# Tuning a nanobody against a Pirellulaceae signal peptide protein

The starting design is a 120-residue nanobody that lays its CDR3 along one stretch of its target, a signal peptide protein from Pirellulaceae (possibly a single domain of it). All structures and binding outcomes here come from computation, not measurement.

Target: MEGTVSLNGKPYDDAAVMFLDSSTGQAAGTDIGDGGQFALKDPIPTGTYNVYLAPKTVPMEEGSPEAVKIDESVPEKYWNETTTDIQAVVSEGENSVTIELMKS

Starting nanobody: QVQLQESGGGLVQPGGSLRLSCAASGLTSIPKHMSWYRQAPGKERELVATTYSLGGATQYADSVKGRFTISRDNAKNTVSLQMNSLKPEDTAVYYCNLERLERRYTYYYWGQGTQVTVSS

Modelled complex:
């Protein structure tokens, strides 16, 4: 599966995009690249996935807590799998999805 | 304050099994992601498996698929990693990681690590 991420119609690349199907227990994710482009490394099962964001960088230093500020320009609801309202439907064959994040 | 404590590491022969456990204390909410990472000598720390807060969803590194199983118990704030069919290349320090989103920050917590050695 591959696709694009935009924020208010402009390419968005300051996150990883995550996909989670709560009915099947399947999950996938990847960093969003230049131009808002992403491509999953491996095929994912067919289903309906909640789409949300995560930080690209996980701090690898020992010691806790480490904190990464999420992008304030993106509504907080998109940063959690339980609050996002974006879904992607994965069907058999090739899947190209367009993910549109909207500021209110 | 949030603290993570790993256990269950040890020395095992190739083809053997181990079960790692990580107990989290001081949590004020259910964490978003709970994961196991590992670091072999001279290598970078790499993701092994992740479990998610919704639907019991999981993800695995290709090198461990079909051999390792991650699980979480939200009531006990525990994440476990069942490791079967162990290989010498699985030798590493295994670290528990916990991710929590709060007030516009993603917080990452790490345990101290537990050694797994697979050797004949």
């Amino acid at each position: 599966m591959e696709g694009t991420v935009s924020l208010n119609g402009k390419p968005y690349d300051d996150a990883a995009v995550m996909f989670l199907d709560s009915s099947t227990g399947q999950a996938a994710g990847t960093d969003i690249g230049d131009g808002g482009q992403f491509a999953l490394k491996d095929p994912i099962p067919t289903g309906t996935y909640n789409v949300y964001l995560a930080p690209k960088t996980v701090p690898m230093e020992e010691g806790s807590p480490e904190a990464v500020k999420i992008d304030e320009s993106v509504p907080e609801k998109y940063w959690n799998e339980t609050t996002t309202d974006i879904q992607a439907v994965v069907s058999e064959g090739e899947n190209s999805v367009t993910i549109e994040l909207m500021k209110s | 304050q949030v603290q993570l404590q790993e256990s269950g590491g040890g020395l095992v022969q190739p083809g053997g099994s181990l079960r790692l456990s990580c107990a989290a204390s001081g949590l004020t909410s259910i964490p978003k992601h709970m994961s196991w990472y590992r670091q072999a000598p001279g290598k970078e720390r790499e993701l092994v498996a992740t479990t998610y807060s919704l639907g019991g969803a999981t993800q695995y590194a290709d090198s461990v698929k079909g051999r390792f199983t991650i699980s979480r118990d939200n009531a006990k704030n525990t994440v476990s990693l069942q490791m079967n069919s162990l290989k010498p290349e699985d030798t590493a320090v295994y670290y528990c990681n916990l991710e929590r989103l709060e007030r516009r920050y993603t917080y990452y917590y790490w345990g101290q690590g537990t050694q797994v050695t697979v050797s004949s």

Numbering is sequential along each chain, with no antibody scheme. CDR3 follows target residues 65–70, pairing backbone to backbone with E66, V68 and I70. CDR2 covers the target's M18, L20 and A27 and reaches E81, CDR1 sits by the target's Y52 and W79, and the framework rests on its M60.

Each design is compared with the parent sequence, the best so far, and replaces it only by ranking better. Mutations always refer to the nanobody.

## 1. H33M

H33 in CDR1 hydrogen-bonds to the target's Y52. What happens with methionine there?

The design ranks far worse, and no reliable pose emerges. Methionine is a poor hydrogen-bond partner, so the loss of histidine's polar ring is a likely cause.

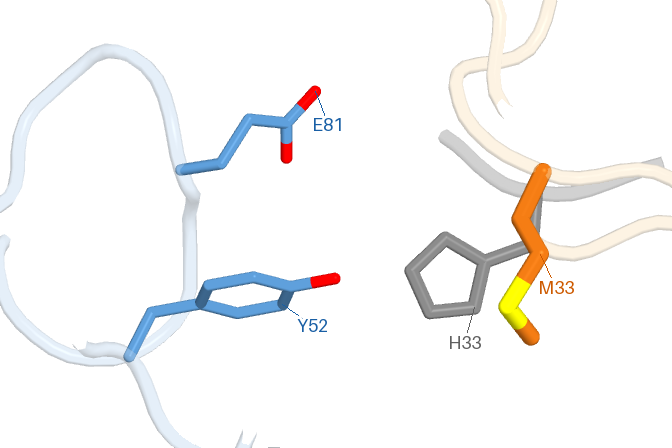
H33M beside target Y52 and E81, with the old side chain gray, the new one orange and target residues blue. In every panel, a dashed line is a polar contact in that particular model; the discussion ignores those that don't recur across predictions.

## 2. T106I

T106 in CDR3 lies against target P55 and pairs its backbone with V68. How does isoleucine compare?

It is predicted to improve binding, and this design becomes the parent sequence. I106 keeps both contacts and adds target I70, probably because a larger, nonpolar side chain suits this hydrophobic spot. Elsewhere, nanobody H33 switches its hydrogen bond from target Y52 to E81.

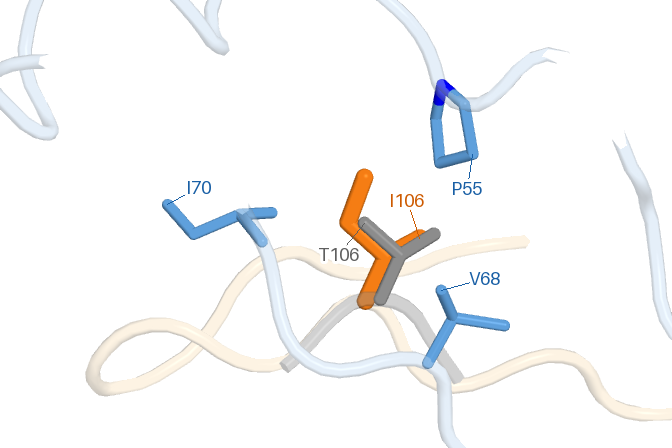
T106I with target P55, V68 and I70.

## 3. G55L and Y107M

G55 in CDR2 grazes target S22 and G25, while Y107 in CDR3 covers P65 and A67. What do leucine and methionine do here?

The ranking is about the same, so neither is kept. L55 settles against S22, and M107 holds A67 but loses P65. Both positions may be tolerant, or a gain may offset a loss.

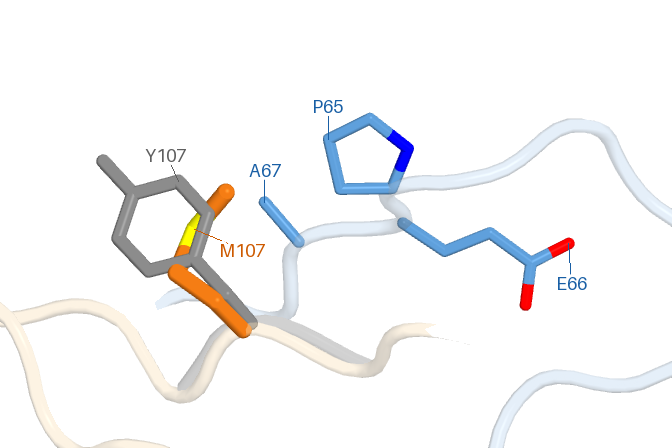
Y107M with target P65, E66 and A67.

## 4. A57R and Y105V

A57 in CDR2 nestles against target L20 and G25, and Y105 in CDR3 leans on K69. How does enlarging one and shrinking the other play out?

The pair is predicted to bind far worse, with no dependable placement. Arginine may crowd a site that fits alanine, or valine may offer too little surface to K69. Either could be responsible.

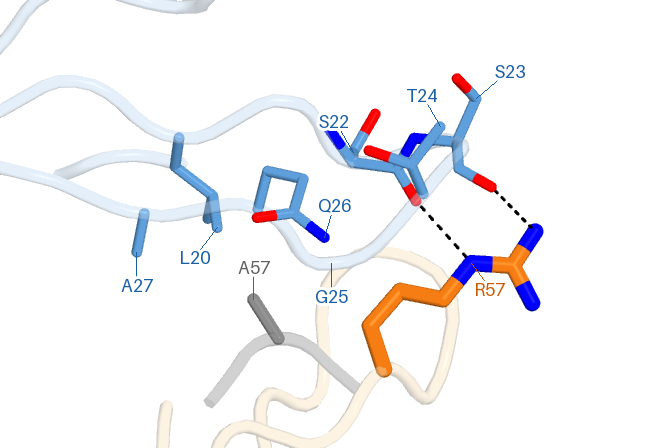
A57R near target L20, G25 and A27.

## 5. Y105G and I106V

Y105 touches target K69, and I106 touches P55 and I70. What follows from trimming both?

This is expected to hurt greatly, and the pose becomes uncertain. Glycine removes a side chain and loosens the backbone, while valine shortens the reach toward I70. Both could unsettle this part of CDR3.

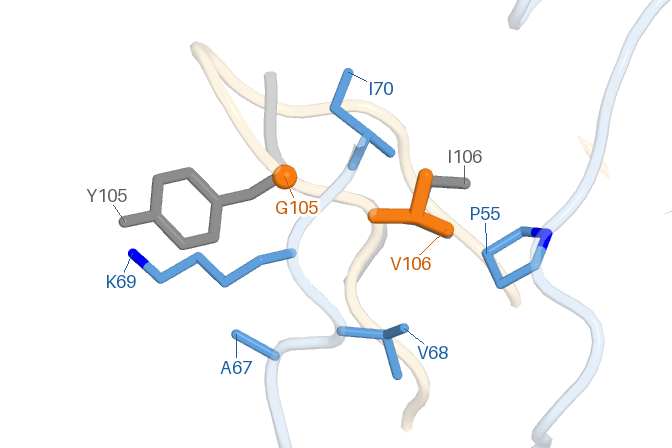
Y105G and I106V with target P55, V68, K69 and I70.

## 6. Y108S

Y108 in CDR3 contacts target V58, P59 and V68, and its backbone pairs with E66. What is the effect of serine, which also carries a hydroxyl?

Y108S ranks far worse and yields no convincing complex. The broad aromatic ring is probably what this nonpolar patch needs, and a hydroxyl alone cannot cover it.

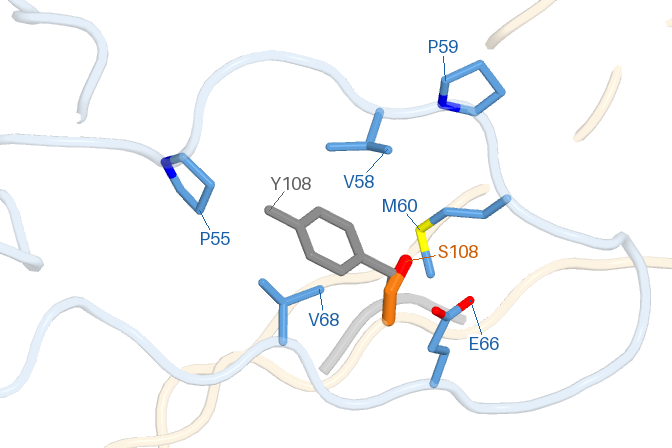
Y108S with target V58, P59, E66 and V68.

## 7. Y105F and I106V

Y105 again starts on target K69, and I106 on P55 and I70. What if position 105 keeps a ring while 106 shrinks?

The design is predicted to bind worse and lacks a trustworthy pose. The drop is smaller than in design 5, suggesting that phenylalanine serves better than glycine at 105. The remaining loss could come from the missing hydroxyl, the valine or both.

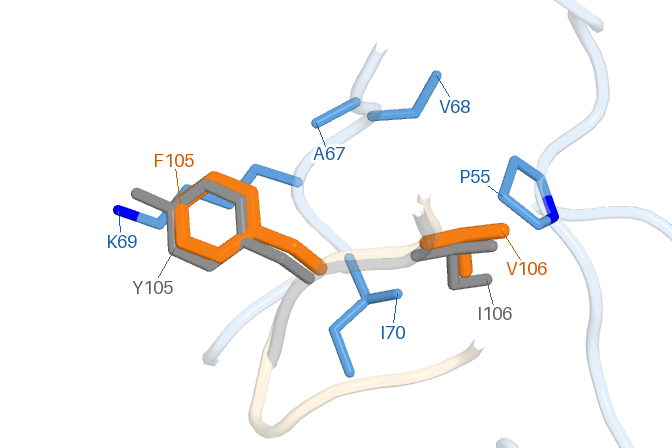
Y105F and I106V with target P55, V68, K69 and I70.

## 8. Y52I

The nanobody's own Y52, in CDR2, lies over target L20 and A27. How does isoleucine fare against these nonpolar residues?

It is predicted to impair binding severely, leaving no reliable pose. Hydrophobicity alone seems insufficient: a short, branched side chain probably cannot span the strand surface as a flat ring does.

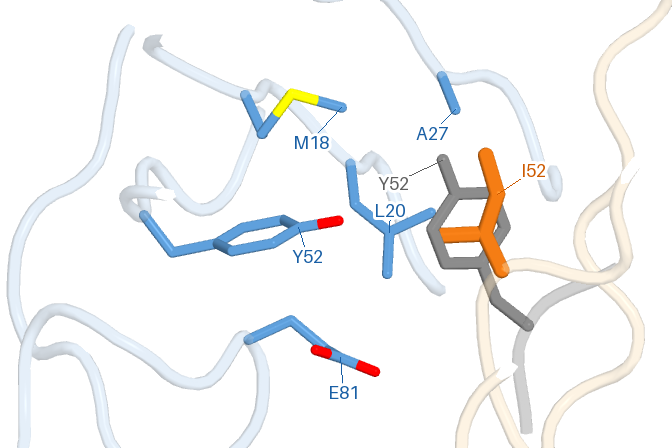
Nanobody Y52I with target M18, L20 and A27.

## 9. I106H

I106 sits against target P55 and I70, with its backbone bonded to V68. What does histidine change?

The design ranks worse. H106 retains P55 and the backbone bond but loses I70, as does nanobody L101. A polar ring appears to suit this hydrophobic cluster less well than isoleucine.

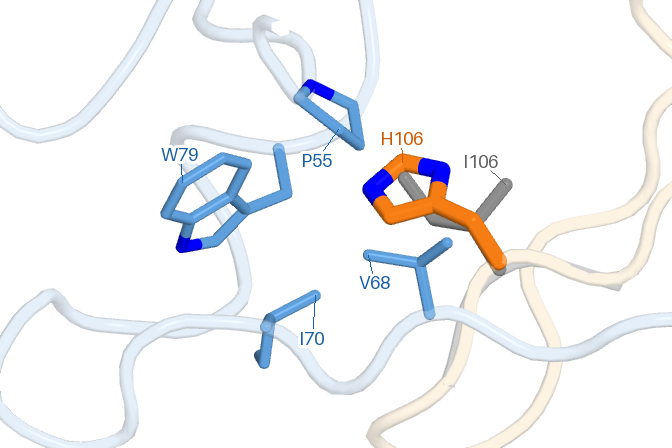
I106H with target P55, V68, I70 and W79.

## 10. Y108M

Y108 covers target V58, P59 and V68. How does methionine, sizeable and nonpolar, perform in its place?

Predicted binding is far worse, and the nanobody finds no clear placement. Taken with Y108S, this suggests that the patch needs tyrosine's rigid, broad shape as well as a greasy surface.

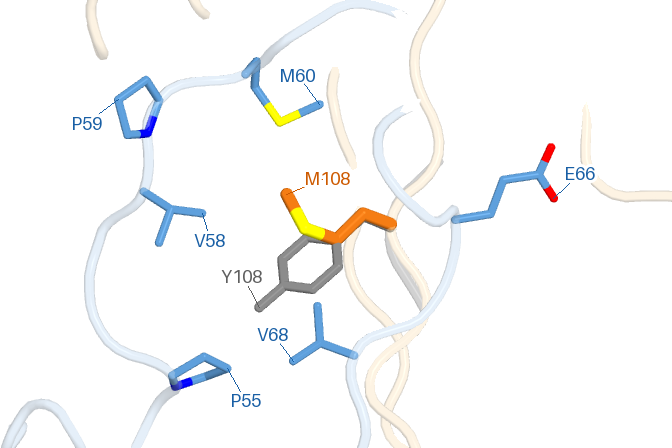
Y108M with target V58, P59, E66 and V68.

## 11. R104H

R104 in CDR3 pairs its backbone with target I70, rests on I70 and E76, and hydrogen-bonds to the backbone of V74. What happens with histidine?

The ranking barely moves, and the parent sequence stays. H104 keeps the backbone pairing and trades the other contacts for one with E72. Arginine's side chain therefore seems dispensable.

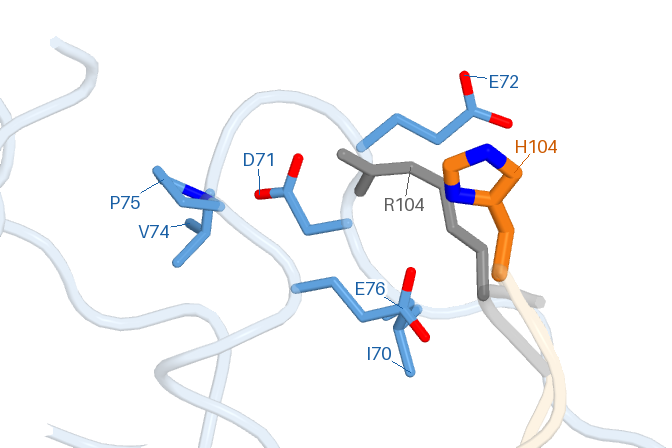
R104H with target I70, E72, V74 and E76.

## 12. Y107E and Y108G

Y107 lies on target P65 and A67, and Y108 on V58, P59 and V68. What comes of replacing both rings?

The design ranks far worse, without a credible pose. Losing Y108 could be enough, given designs 6 and 10, so the effect of glutamate at 107 remains unknown.

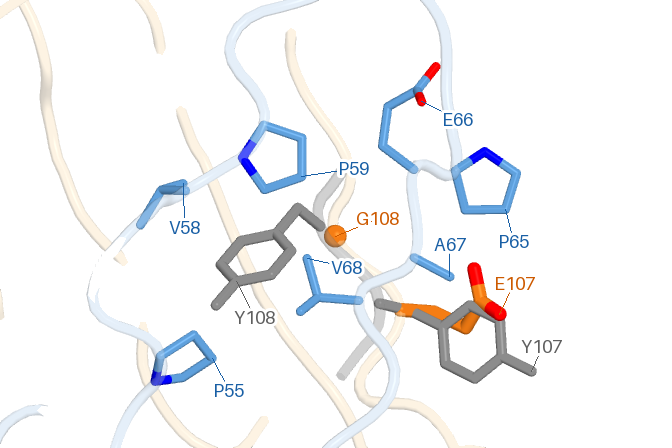
Y107E and Y108G, laid onto the parent sequence's pose, with target V58, P59, P65, A67 and V68.

## 13. K32Q and R104G

K32 in CDR1 touches target N80 and hydrogen-bonds to T82. R104 contacts I70, V74 and E76. How does the design respond to losing both positive charges?

Together the mutations are expected to help, and both enter the parent sequence. Q32 only brushes N80 and E81. G104 keeps the backbone pairing with I70, and its backbone also bonds to E76. Glycine may let the loop settle more comfortably, but neither mutation can be credited alone.

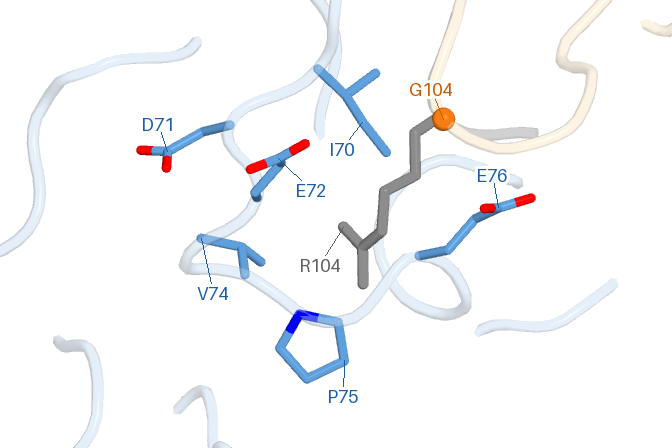
R104G with target I70, V74 and E76.

## 14. I106L and Y108R

I106 meets target P55 and I70, while Y108 meets V58, P59 and V68. What do leucine and arginine make of these sites?

The result is predicted to bind far worse, and its placement is unresolved. Arginine swaps the ring for a charged group at a nonpolar patch, which may explain the drop. Leucine's effect cannot be separated out.

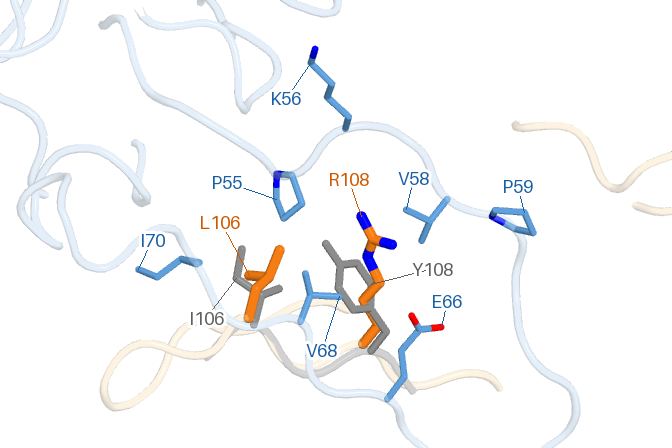
I106L and Y108R with target P55, V58, P59, V68 and I70.

## 15. Y52F

Nanobody Y52 still rests on target L20 and A27. What does removing just its hydroxyl do?

Predicted binding is essentially unchanged, so tyrosine stays. F52 makes the same contacts. Alongside Y52I, this points to the aromatic ring as the useful part.

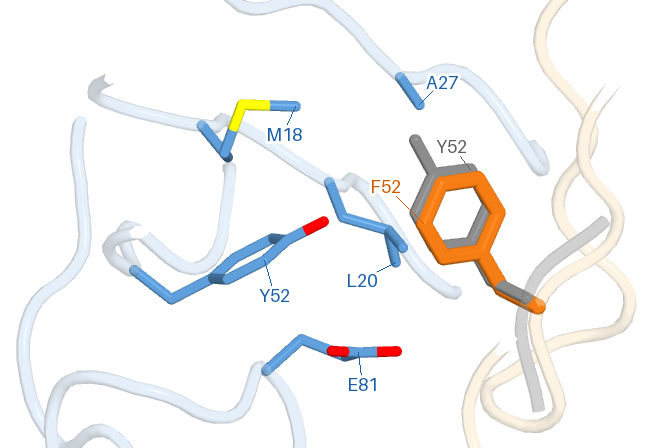
Nanobody Y52F with target M18, L20 and A27.

## 16. R100V

R100 in CDR3 has no steady contact with the target. What effect does valine have there?

The design ranks better and becomes the parent sequence. V100 makes no steady contact either, but nanobody Q32 now hydrogen-bonds to target N80 and the backbone of W79, and H33 switches from E81 back to target Y52. The effect looks indirect, perhaps through loop shape, and the contacts do not establish why.

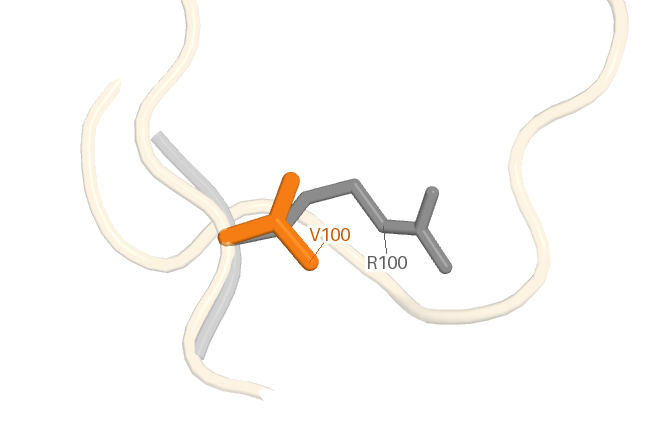
R100V, with no target residue close enough to be drawn.

## 17. S53D

S53 in CDR2 hydrogen-bonds to target E81 through both backbone and side chain. How does aspartate compare?

S53D is expected to hurt and is not kept. D53 scarcely reaches E81, and nanobody Q32 loses its bond to W79, although H33 gains one to E81. Aspartate probably repels the glutamate to which serine could donate a hydrogen bond.

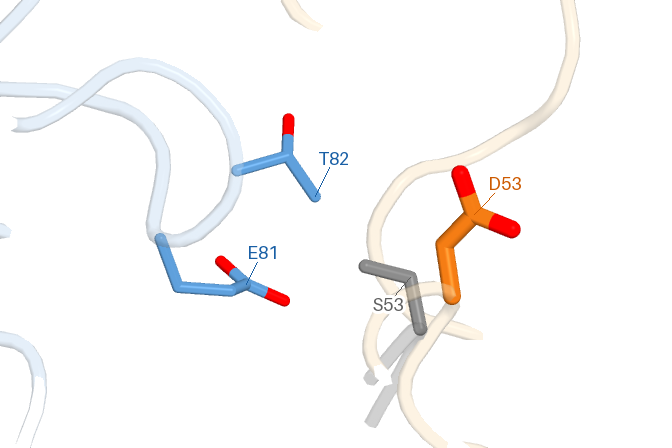
S53D with target E81 and T82.

## What the target wants

The best design is number 16, carrying K32Q, R100V, R104G and T106I. It ranks far better than the start, and its predicted interface is moderately confident.

Final nanobody: QVQLQESGGGLVQPGGSLRLSCAASGLTSIPQHMSWYRQAPGKERELVATTYSLGGATQYADSVKGRFTISRDNAKNTVSLQMNSLKPEDTAVYYCNLEVLERGYIYYYWGQGTQVTVSS

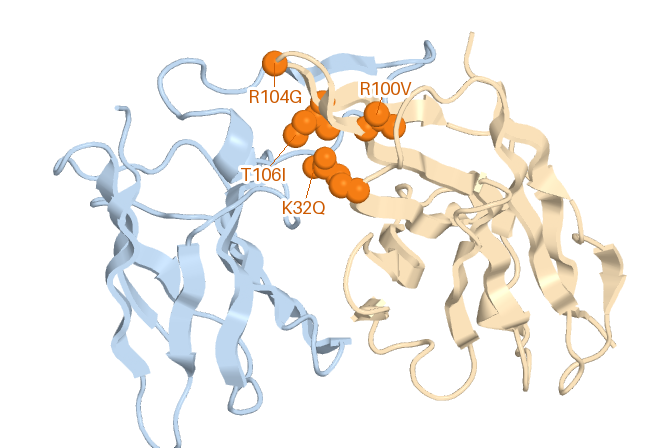
The whole final complex, with the target pale blue, the nanobody pale orange and side chains that differ from the start as orange spheres.

The predictions favor a CDR3 that pairs its backbone with target E66, V68 and I70, supported by well-fitted nonpolar side chains. They favor tyrosine at nanobody position 108, over target V58, P59 and V68, and isoleucine at 106, against P55 and I70. Position 104 seems to contribute mainly its backbone, and valine is preferred to arginine at 100. Y105 and A57 are prudent to keep, though neither is tested alone.

In the other loops, the predictions favor an aromatic ring at nanobody position 52 over target L20 and A27, histidine at 33 near target Y52, and a small hydrogen-bond donor at 53 facing E81. They argue against giving up the ring at 52 or 108, putting a polar side chain at 106, placing methionine at 33, or setting a negative charge at 53 beside the target's glutamate.